Scientist: The target is a bacterial YlzJ-like protein: MSKPWRICISSPPDREKLVAEIFYGDHQWAEINQEGSVLQIEIYPRMDGQPWRIPYEQVIHVLEEAKKQLVD

The starting nanobody, numbered sequentially, is: QVQLAETGGGLVQPGGARTLSCAASESNFRSYIIGWYRQAPGKPRELVAEINSDGDTNYGDSLKGRFTISRDNAANTVNLQMNNLAPEDTALYYCNAVKLLEFYGLMYWGQGTQVTVSS

Structure prediction before any mutation:
């Protein structure tokens, strides 16, 4: 994928249910998982300690698309 | 649906080297992005390396150039060469495979192989 976003539907070994893994560029930004009673998001820090700087509307869109792929 | 098998784990001395191998059950394994991740107890999974079908590679930021991923077309495997191992490299190492679709990927995981670096 040459776009800044990649969504992967994933069955990682430390999860009971499928997750949506969300990458911005080559680095994972977040995971949406179903391990609790509601959908949860884990947002990961950048390895360089700097804040994520992501256009607001792209975040909204990617979260909606990731949820759609995960639960629909 | 895709079954992955990791091999090559075990006990290693500090400063030592180890090669991990990943193989899949599917005949089109070469078309997938293959990655190595690791997870130490109580820590999140972290990317170690990945290689796409074109041979382009990407590495986790913390590895200091000590690890090399490669695709062996003759053996139909993806290998992770790990050099100069230290105790902080102790972890369960997982292979995964990504099948890219038009708008998202499907990611499959192996069972993992343990690498333990002794003191």
């Amino acid at each position: 994928m040459s776009k800044p976003w990649r969504i992967c539907i994933s069955s990682p070994p430390d999860r009971e249910k499928l997750v949506a893994e969300i990458f911005y560029g080559d680095h994972q930004w977040a995971e949406i998982n179903q391990e609790g009673s509601v959908l949860q998001i884990e947002i990961y820090p950048r390895m360089d300690g700097q804040p994520w700087r992501i256009p607001y509307e792209q975040v909204i869109h990617v979260l909606e698309e990731a949820k759609k792929q995960l639960v629909d | 649906q895709v079954q992955l098998a990791e091999t090559g784990g075990g006990l290693v001395q500090p400063g030592g080297a180890r090669t991990l191998s990943c193989a899949a059950s599917e005949s089109n394994f070469r078309s997938y992005i293959i990655g190595w991740y690791r997870q130490a107890p109580g820590k999140p999974r972290e990317l170690v390396a990945e290689i796409n079908s074109d041979g382009d590679t990407n590495y986790g930021d913390s590895l200091k150039g000590r690890f090399t991923i490669s695709r062996d077309n003759a053996a139909n495997t993806v290998n992770l060469q790990m050099n100069n191992l230290a105790p902080e490299d102790t972890a369960l190492y997982y292979c995964n495979a990504v099948k890219l679709l038009e708008f998202y990927g499907l990611m499959y995981w192996g069972q993992g192989t343990q690498v333990t670096v002794s003191s």

Colleague: All structures and effects on binding here are computed predictions, not measurements.

Scientist: What happens with serine in place of Leu100, isoleucine in place of Leu101 and glutamine in place of Tyr104, in the binder's CDR3?

Colleague: The variant is predicted to bind far worse, with no reliable pose. Tyr104 lies against target Ile7, Ile9 and Gln69, while Leu100 only grazes target Arg6 and Leu101 has no steady partner. Losing the ring's hydrophobic contact may matter, but the replacements can't be separated.

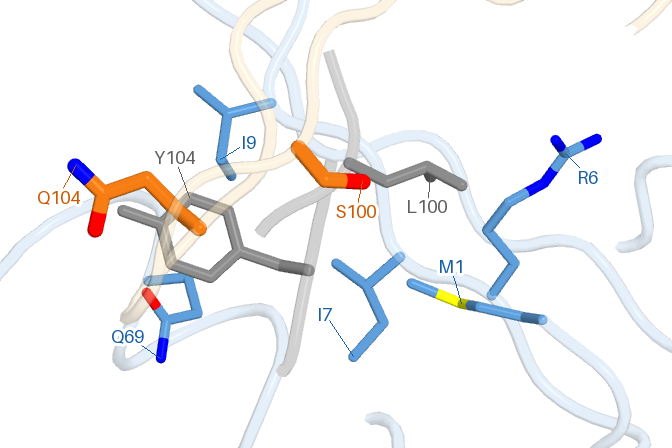
Gln104 and Ser100 overlaid on the earlier pose near target Arg6, Ile7, Ile9 and Gln69, with old side chains gray, new ones orange and target residues blue. In every panel, a dashed line is a polar contact in that particular model; a bond that most other predictions lack is treated as absent in the text.

Scientist: And serine in place of Asn58 in CDR2, proline in place of Gly105 and isoleucine in place of Leu106?

Colleague: That comes out far behind in the prediction, without a settled pose. Asn58 touches target Asp26, and Leu106 brushes target Ile9. Gly105 forms backbone hydrogen bonds with Ile7 and Ile9 on a target strand. Proline lacks the amide hydrogen for such pairing, making it one suspect.

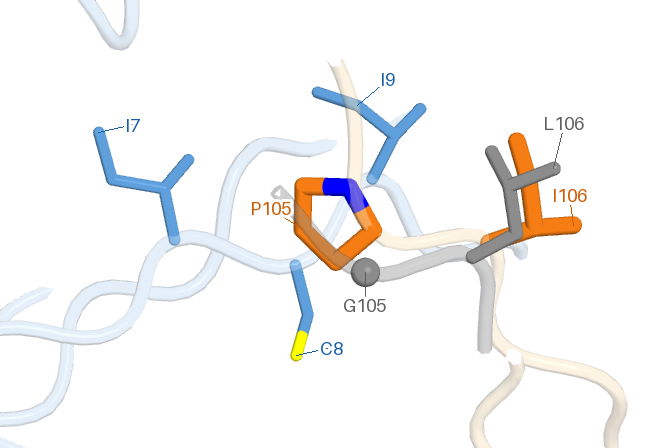
Pro105 and Ile106 overlaid on the earlier pose beside target Ile7, Cys8 and Ile9.

Scientist: How about aspartate in place of Glu50, valine in place of Leu100 and methionine in place of Leu106?

Colleague: Together they are predicted to be damaging, and the placement becomes uncertain. Glu50 in CDR2 forms a salt bridge with target Arg6, which the shorter aspartate might not reach, though either leucine could also matter.

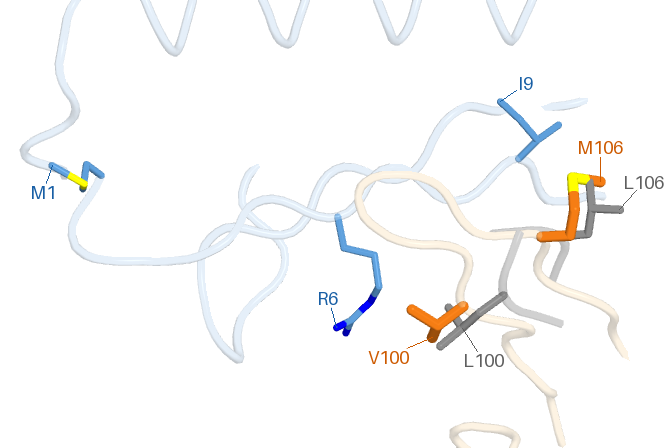
Met106 and Val100 with target Met1, Arg6 and Ile9.

Scientist: What about threonine in place of Leu100, with tryptophan in place of both Tyr104 and Gly105?

Colleague: Predicted binding is worse, and no dependable pose emerges. Two bulky rings might crowd the stretch that meets target Ile7 and Ile9, but threonine's share is unknown.

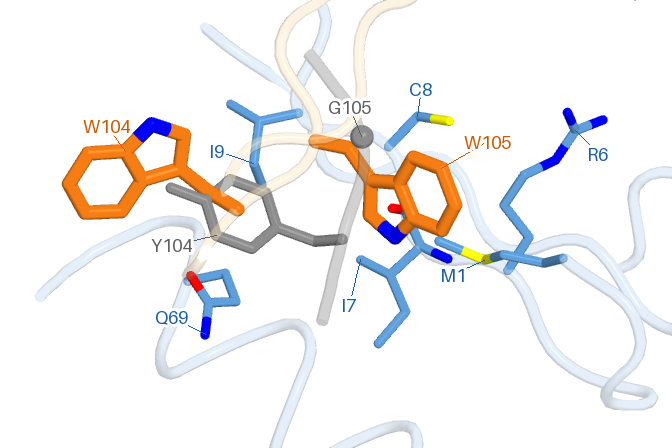
Trp104 and Trp105 overlaid on the earlier pose along target Arg6 to Ile9.

Scientist: Leucine in place of Lys99, alone?

Colleague: It comes out behind in the prediction, with no convincing pose. This CDR3 lysine has no steady target contact, so contacts don't explain the loss.

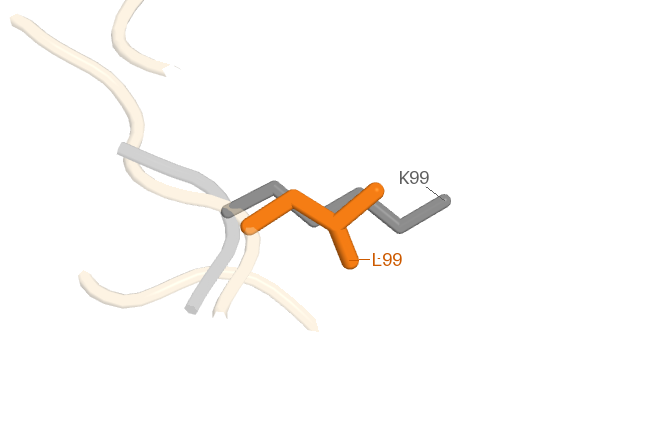
Leucine in place of Lys99, with no target residue close enough to draw.

Scientist: Tyrosine in place of Leu106?

Colleague: That is predicted to be advantageous and becomes the current lead. The pose shifts, and the ring grazes target Cys8 where leucine brushed Ile9. Binder Val98 gains target Phe23, and binder Leu47 and Asn58 take over target Met47 from Asp61. Binder Arg45 loses target Pro12, and Tyr104 loosens from target Ile7. The benefit may come from this rearrangement.

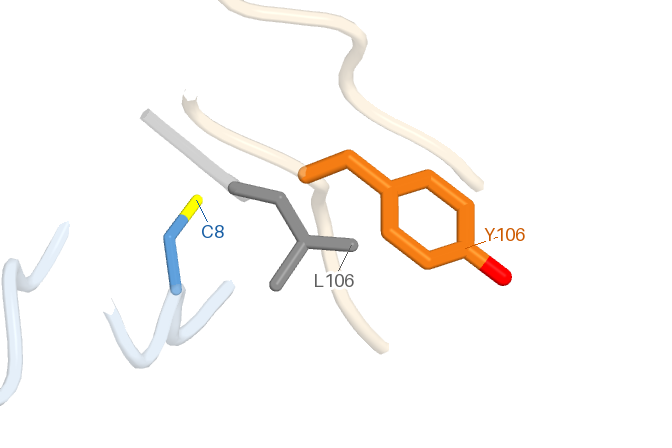
Tyrosine in place of Leu106 beside target Cys8, with the old binder overlaid on the new pose.

Scientist: With Tyr106 kept, what does arginine in place of Met107 do?

Colleague: It is predicted to be tolerated, with no real gain, so the current lead stays. Methionine touches target Cys8, Ser10, Glu21 and Phe23. Arginine gives up Cys8 and Phe23 and forms a salt bridge with Glu21, but sits near the target's positive Arg6. Binder Gln39 and Arg45 gain target Asp14 and Pro12, while the new Met47 and Phe23 contacts vanish. These trades may cancel.

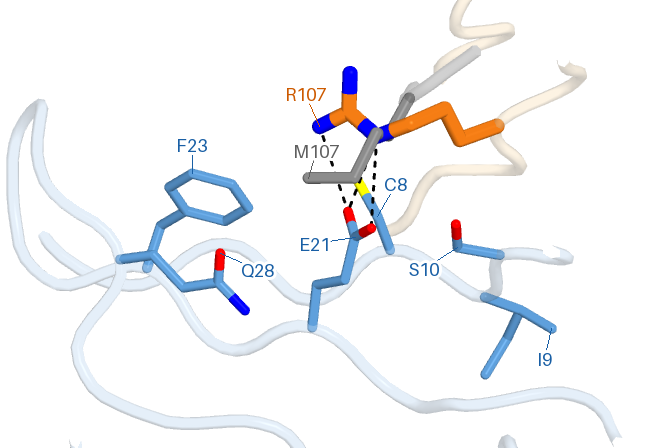
Arginine in place of Met107 near target Cys8, Ser10, Glu21 and Phe23.

Scientist: Proline in place of Tyr104?

Colleague: The prediction puts it far behind, with no trustworthy pose. In the current lead Tyr104 only skims target Arg6 and Ile7, so proline may hurt by constraining the backbone next to the strand pairing.

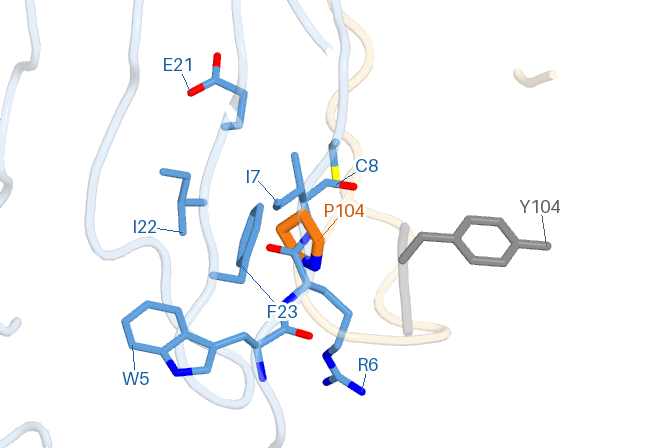
Pro104 overlaid on the earlier pose near target Arg6, Ile7, Cys8 and Phe23.

Scientist: Glutamate in place of Tyr106?

Colleague: That is predicted to be very damaging, leaving the pose unresolved. Tyrosine has only light contact with target Cys8, but leucine also supports a pose, suggesting that this position prefers hydrophobic bulk to negative charge.

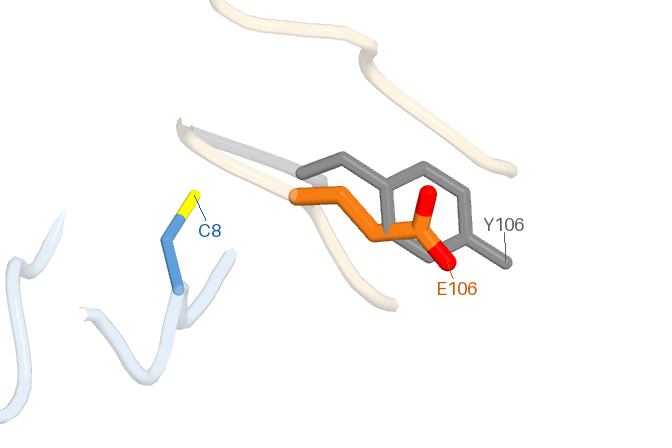
Glutamate in place of Tyr106 beside target Cys8.

Scientist: Asparagine in place of Leu100?

Colleague: The variant is predicted to bind much worse and finds no clear placement. In the current lead, Leu100 rests against target Arg6, Phe23 and Asp26. A polar amide probably covers the phenylalanine ring poorly.

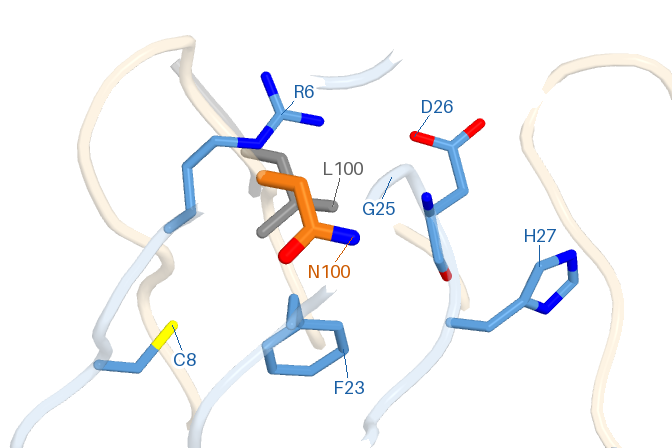
Asn100 overlaid on the earlier pose near target Arg6, Phe23 and Asp26.

Scientist: Alanine in place of Ser31, in CDR1?

Colleague: The prediction is essentially unchanged, and serine stays. Neither residue makes steady contact with the target.

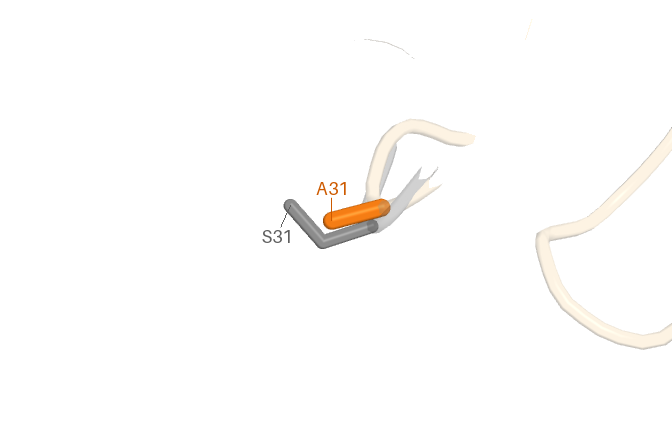
Alanine in place of Ser31, with no target residue near enough to show.

Scientist: What of valine in place of Ile33, isoleucine in place of Val98 and glycine in place of Tyr104?

Colleague: They come out far behind in the prediction, without a credible pose. Ile33 in CDR1 brushes target Asp26, and Val98 in CDR3 leans on target Phe23. Isoleucine could crowd that ring, or glycine could loosen the loop; neither is isolated.

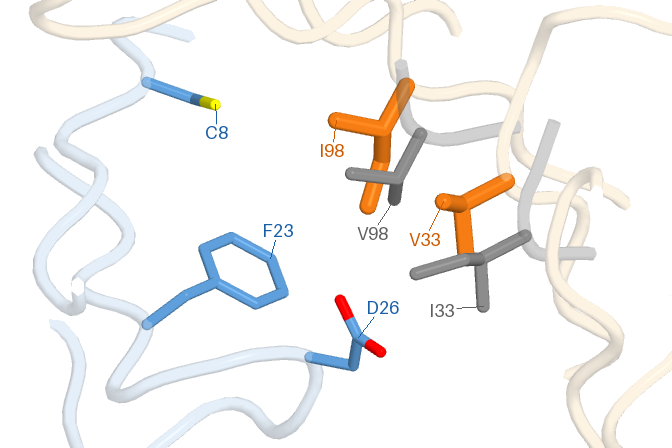
Ile98 and Val33 with target Cys8, Phe23 and Asp26.

Scientist: Suppose we combine methionine in place of Ile34, aspartate in place of Asn52 and arginine in place of Met107?

Colleague: This variant is predicted to bind better, and all three enter the current lead. Positions 34 in CDR1 and 52 in CDR2 have no steady target contact before or after. The pose shifts, and Arg107 forms the salt bridge with target Glu21 and a backbone hydrogen bond with Ile9, now without the close approach to Arg6. Contacts elsewhere change as with arginine alone. Since that was neutral, the other replacements may help indirectly.

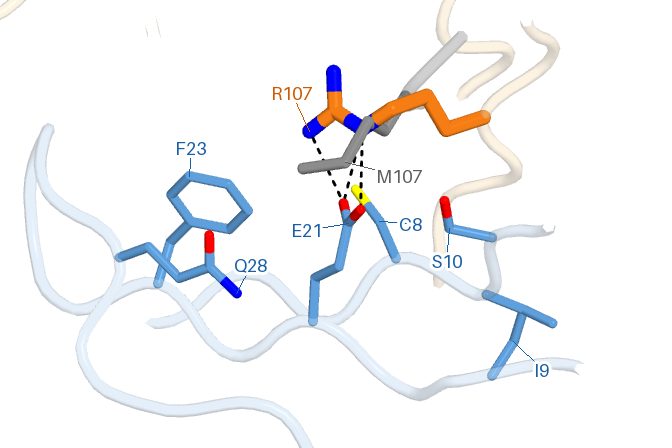
Arginine in place of Met107 among target Ile9, Ser10, Glu21 and Phe23.

Scientist: And now leucine in place of Tyr106?

Colleague: Restoring it comes out ahead in the prediction, giving a new current lead. Both side chains contact target Ile9 in this pose. With leucine, binder Tyr104 trades a hydrogen bond to Glu65 on the target's helix for contact with Ile9. Closer hydrophobic packing may explain it, and the preference at 106 seems to depend on the surrounding design.

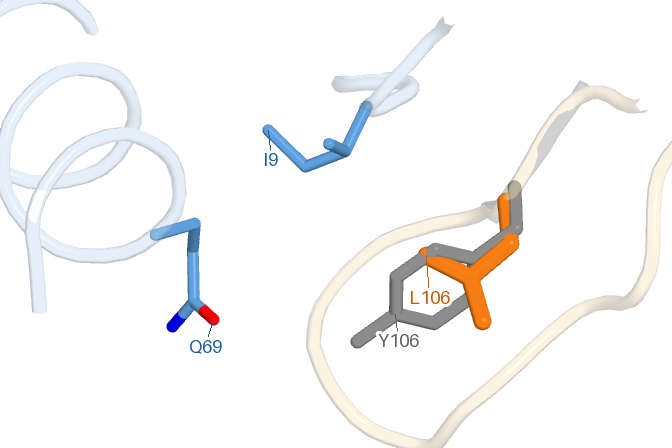
Leucine in place of Tyr106 near target Ile9 and Gln69.

Scientist: Tyrosine in place of Leu100, glycine in place of Tyr104 and lysine in place of Arg107?

Colleague: Predicted binding is far worse, with no reliable pose. Leu100 only grazes target Arg6 here, but glycine removes the ring that covers target Ile7, Ile9 and Gln69, and lysine may pair differently with target Glu21. Any of the three could contribute.

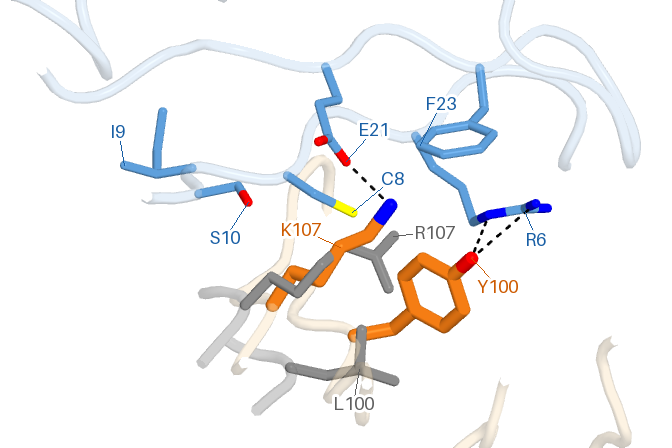
Lys107 and Tyr100 near target Arg6, Ser10, Glu21 and Phe23.

Scientist: Methionine in place of Arg107?

Colleague: That is predicted to be highly damaging. Methionine keeps the backbone bond to target Ile9 and touches Cys8, Ser10 and Phe23, but cannot form the Glu21 salt bridge. Binder Arg45 picks up Glu21, and Leu106 loses Ile9. Arginine therefore matters in this design, probably through its charge pairing, though it was neutral earlier.

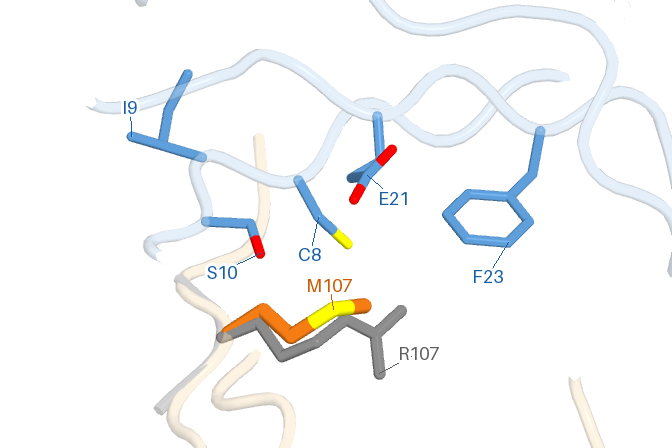
Methionine in place of Arg107 with target Cys8, Ser10, Glu21 and Phe23.

Scientist: Valine in place of Glu102, histidine in place of Tyr104 and leucine in place of Gly105?

Colleague: The set falls far behind in the prediction, and its placement is uncertain. Glu102 makes a backbone hydrogen bond with target Met1, and the other two line the target's strand at Ile7 and Ile9. A more polar ring or added bulk could disturb that fit.

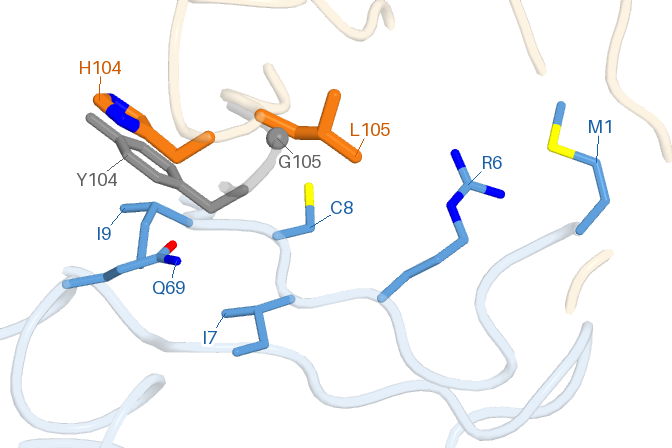
Leu105 and His104 near target Met1, Ile7, Ile9 and Gln69.

Scientist: Arginine in place of Asn58?

Colleague: It is predicted to be tolerated but no better, so asparagine stays. Both touch target Asp26 and hydrogen-bond to its backbone. The added charge yields no salt bridge.

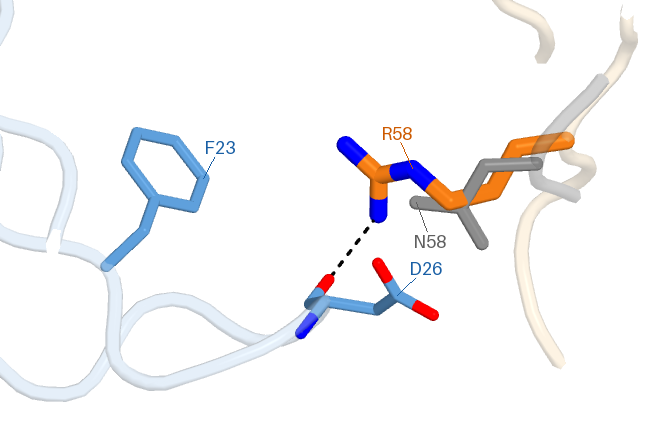
Arginine in place of Asn58 beside target Phe23 and Asp26.

Scientist: Tryptophan in place of Gly105, by itself?

Colleague: It is predicted to bind far worse. The backbone bonds to target Ile7 and Ile9 survive, and both the ring and binder Arg107 touch target Cys8, with the ring also reaching Arg6. However, binder Asn58 loses target Asp26. The bulk may push that side of the binder away.

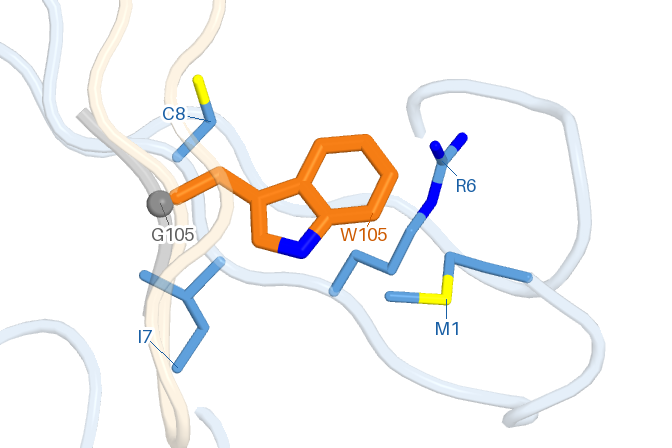
Tryptophan in place of Gly105 near target Arg6, Ile7 and Cys8.

Scientist: Which design is best overall?

Colleague: The current lead, carrying Met34, Asp52 and Arg107, is predicted to bind far better than the start, with moderate confidence in its interface. Its sequence is: QVQLAETGGGLVQPGGARTLSCAASESNFRSYIMGWYRQAPGKPRELVAEIDSDGDTNYGDSLKGRFTISRDNAANTVNLQMNNLAPEDTALYYCNAVKLLEFYGLRYWGQGTQVTVSS

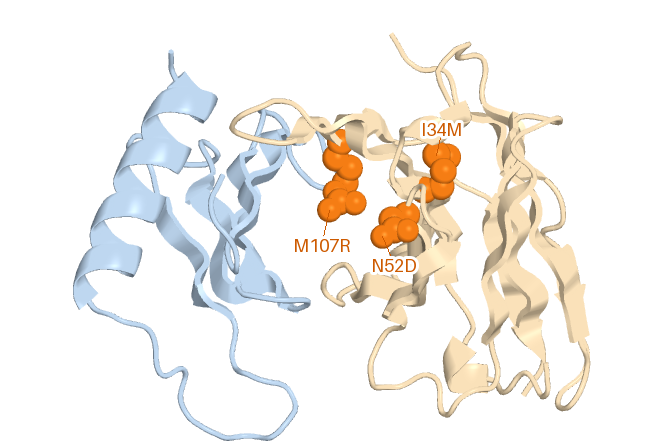
The final complex, target pale blue and binder pale orange, with side chains that differ from the start as orange spheres.

Scientist: So what does this target want from a binder?

Colleague: The predictions favor a CDR3 that pairs its backbone with the target's strand at Ile7 and Ile9. That means glycine at binder position 105, flanked by hydrophobic Tyr104 and Leu106, and Arg107 facing target Glu21, in the company of Met34 and Asp52.

The framework contributes in the model too, although no variant tests it. Binder Trp109 hydrogen-bonds to target Ser10 and covers Ser11 to Pro13, Gln39 hydrogen-bonds to target Asp14, and Arg45 forms salt bridges with target Asp14 and Glu31.

Binder positions 31 and 58 show some latitude. The predictions argue against proline at 104, bulk at 105, negative charge at 106, and replacing Lys99 with leucine or Leu100 with asparagine.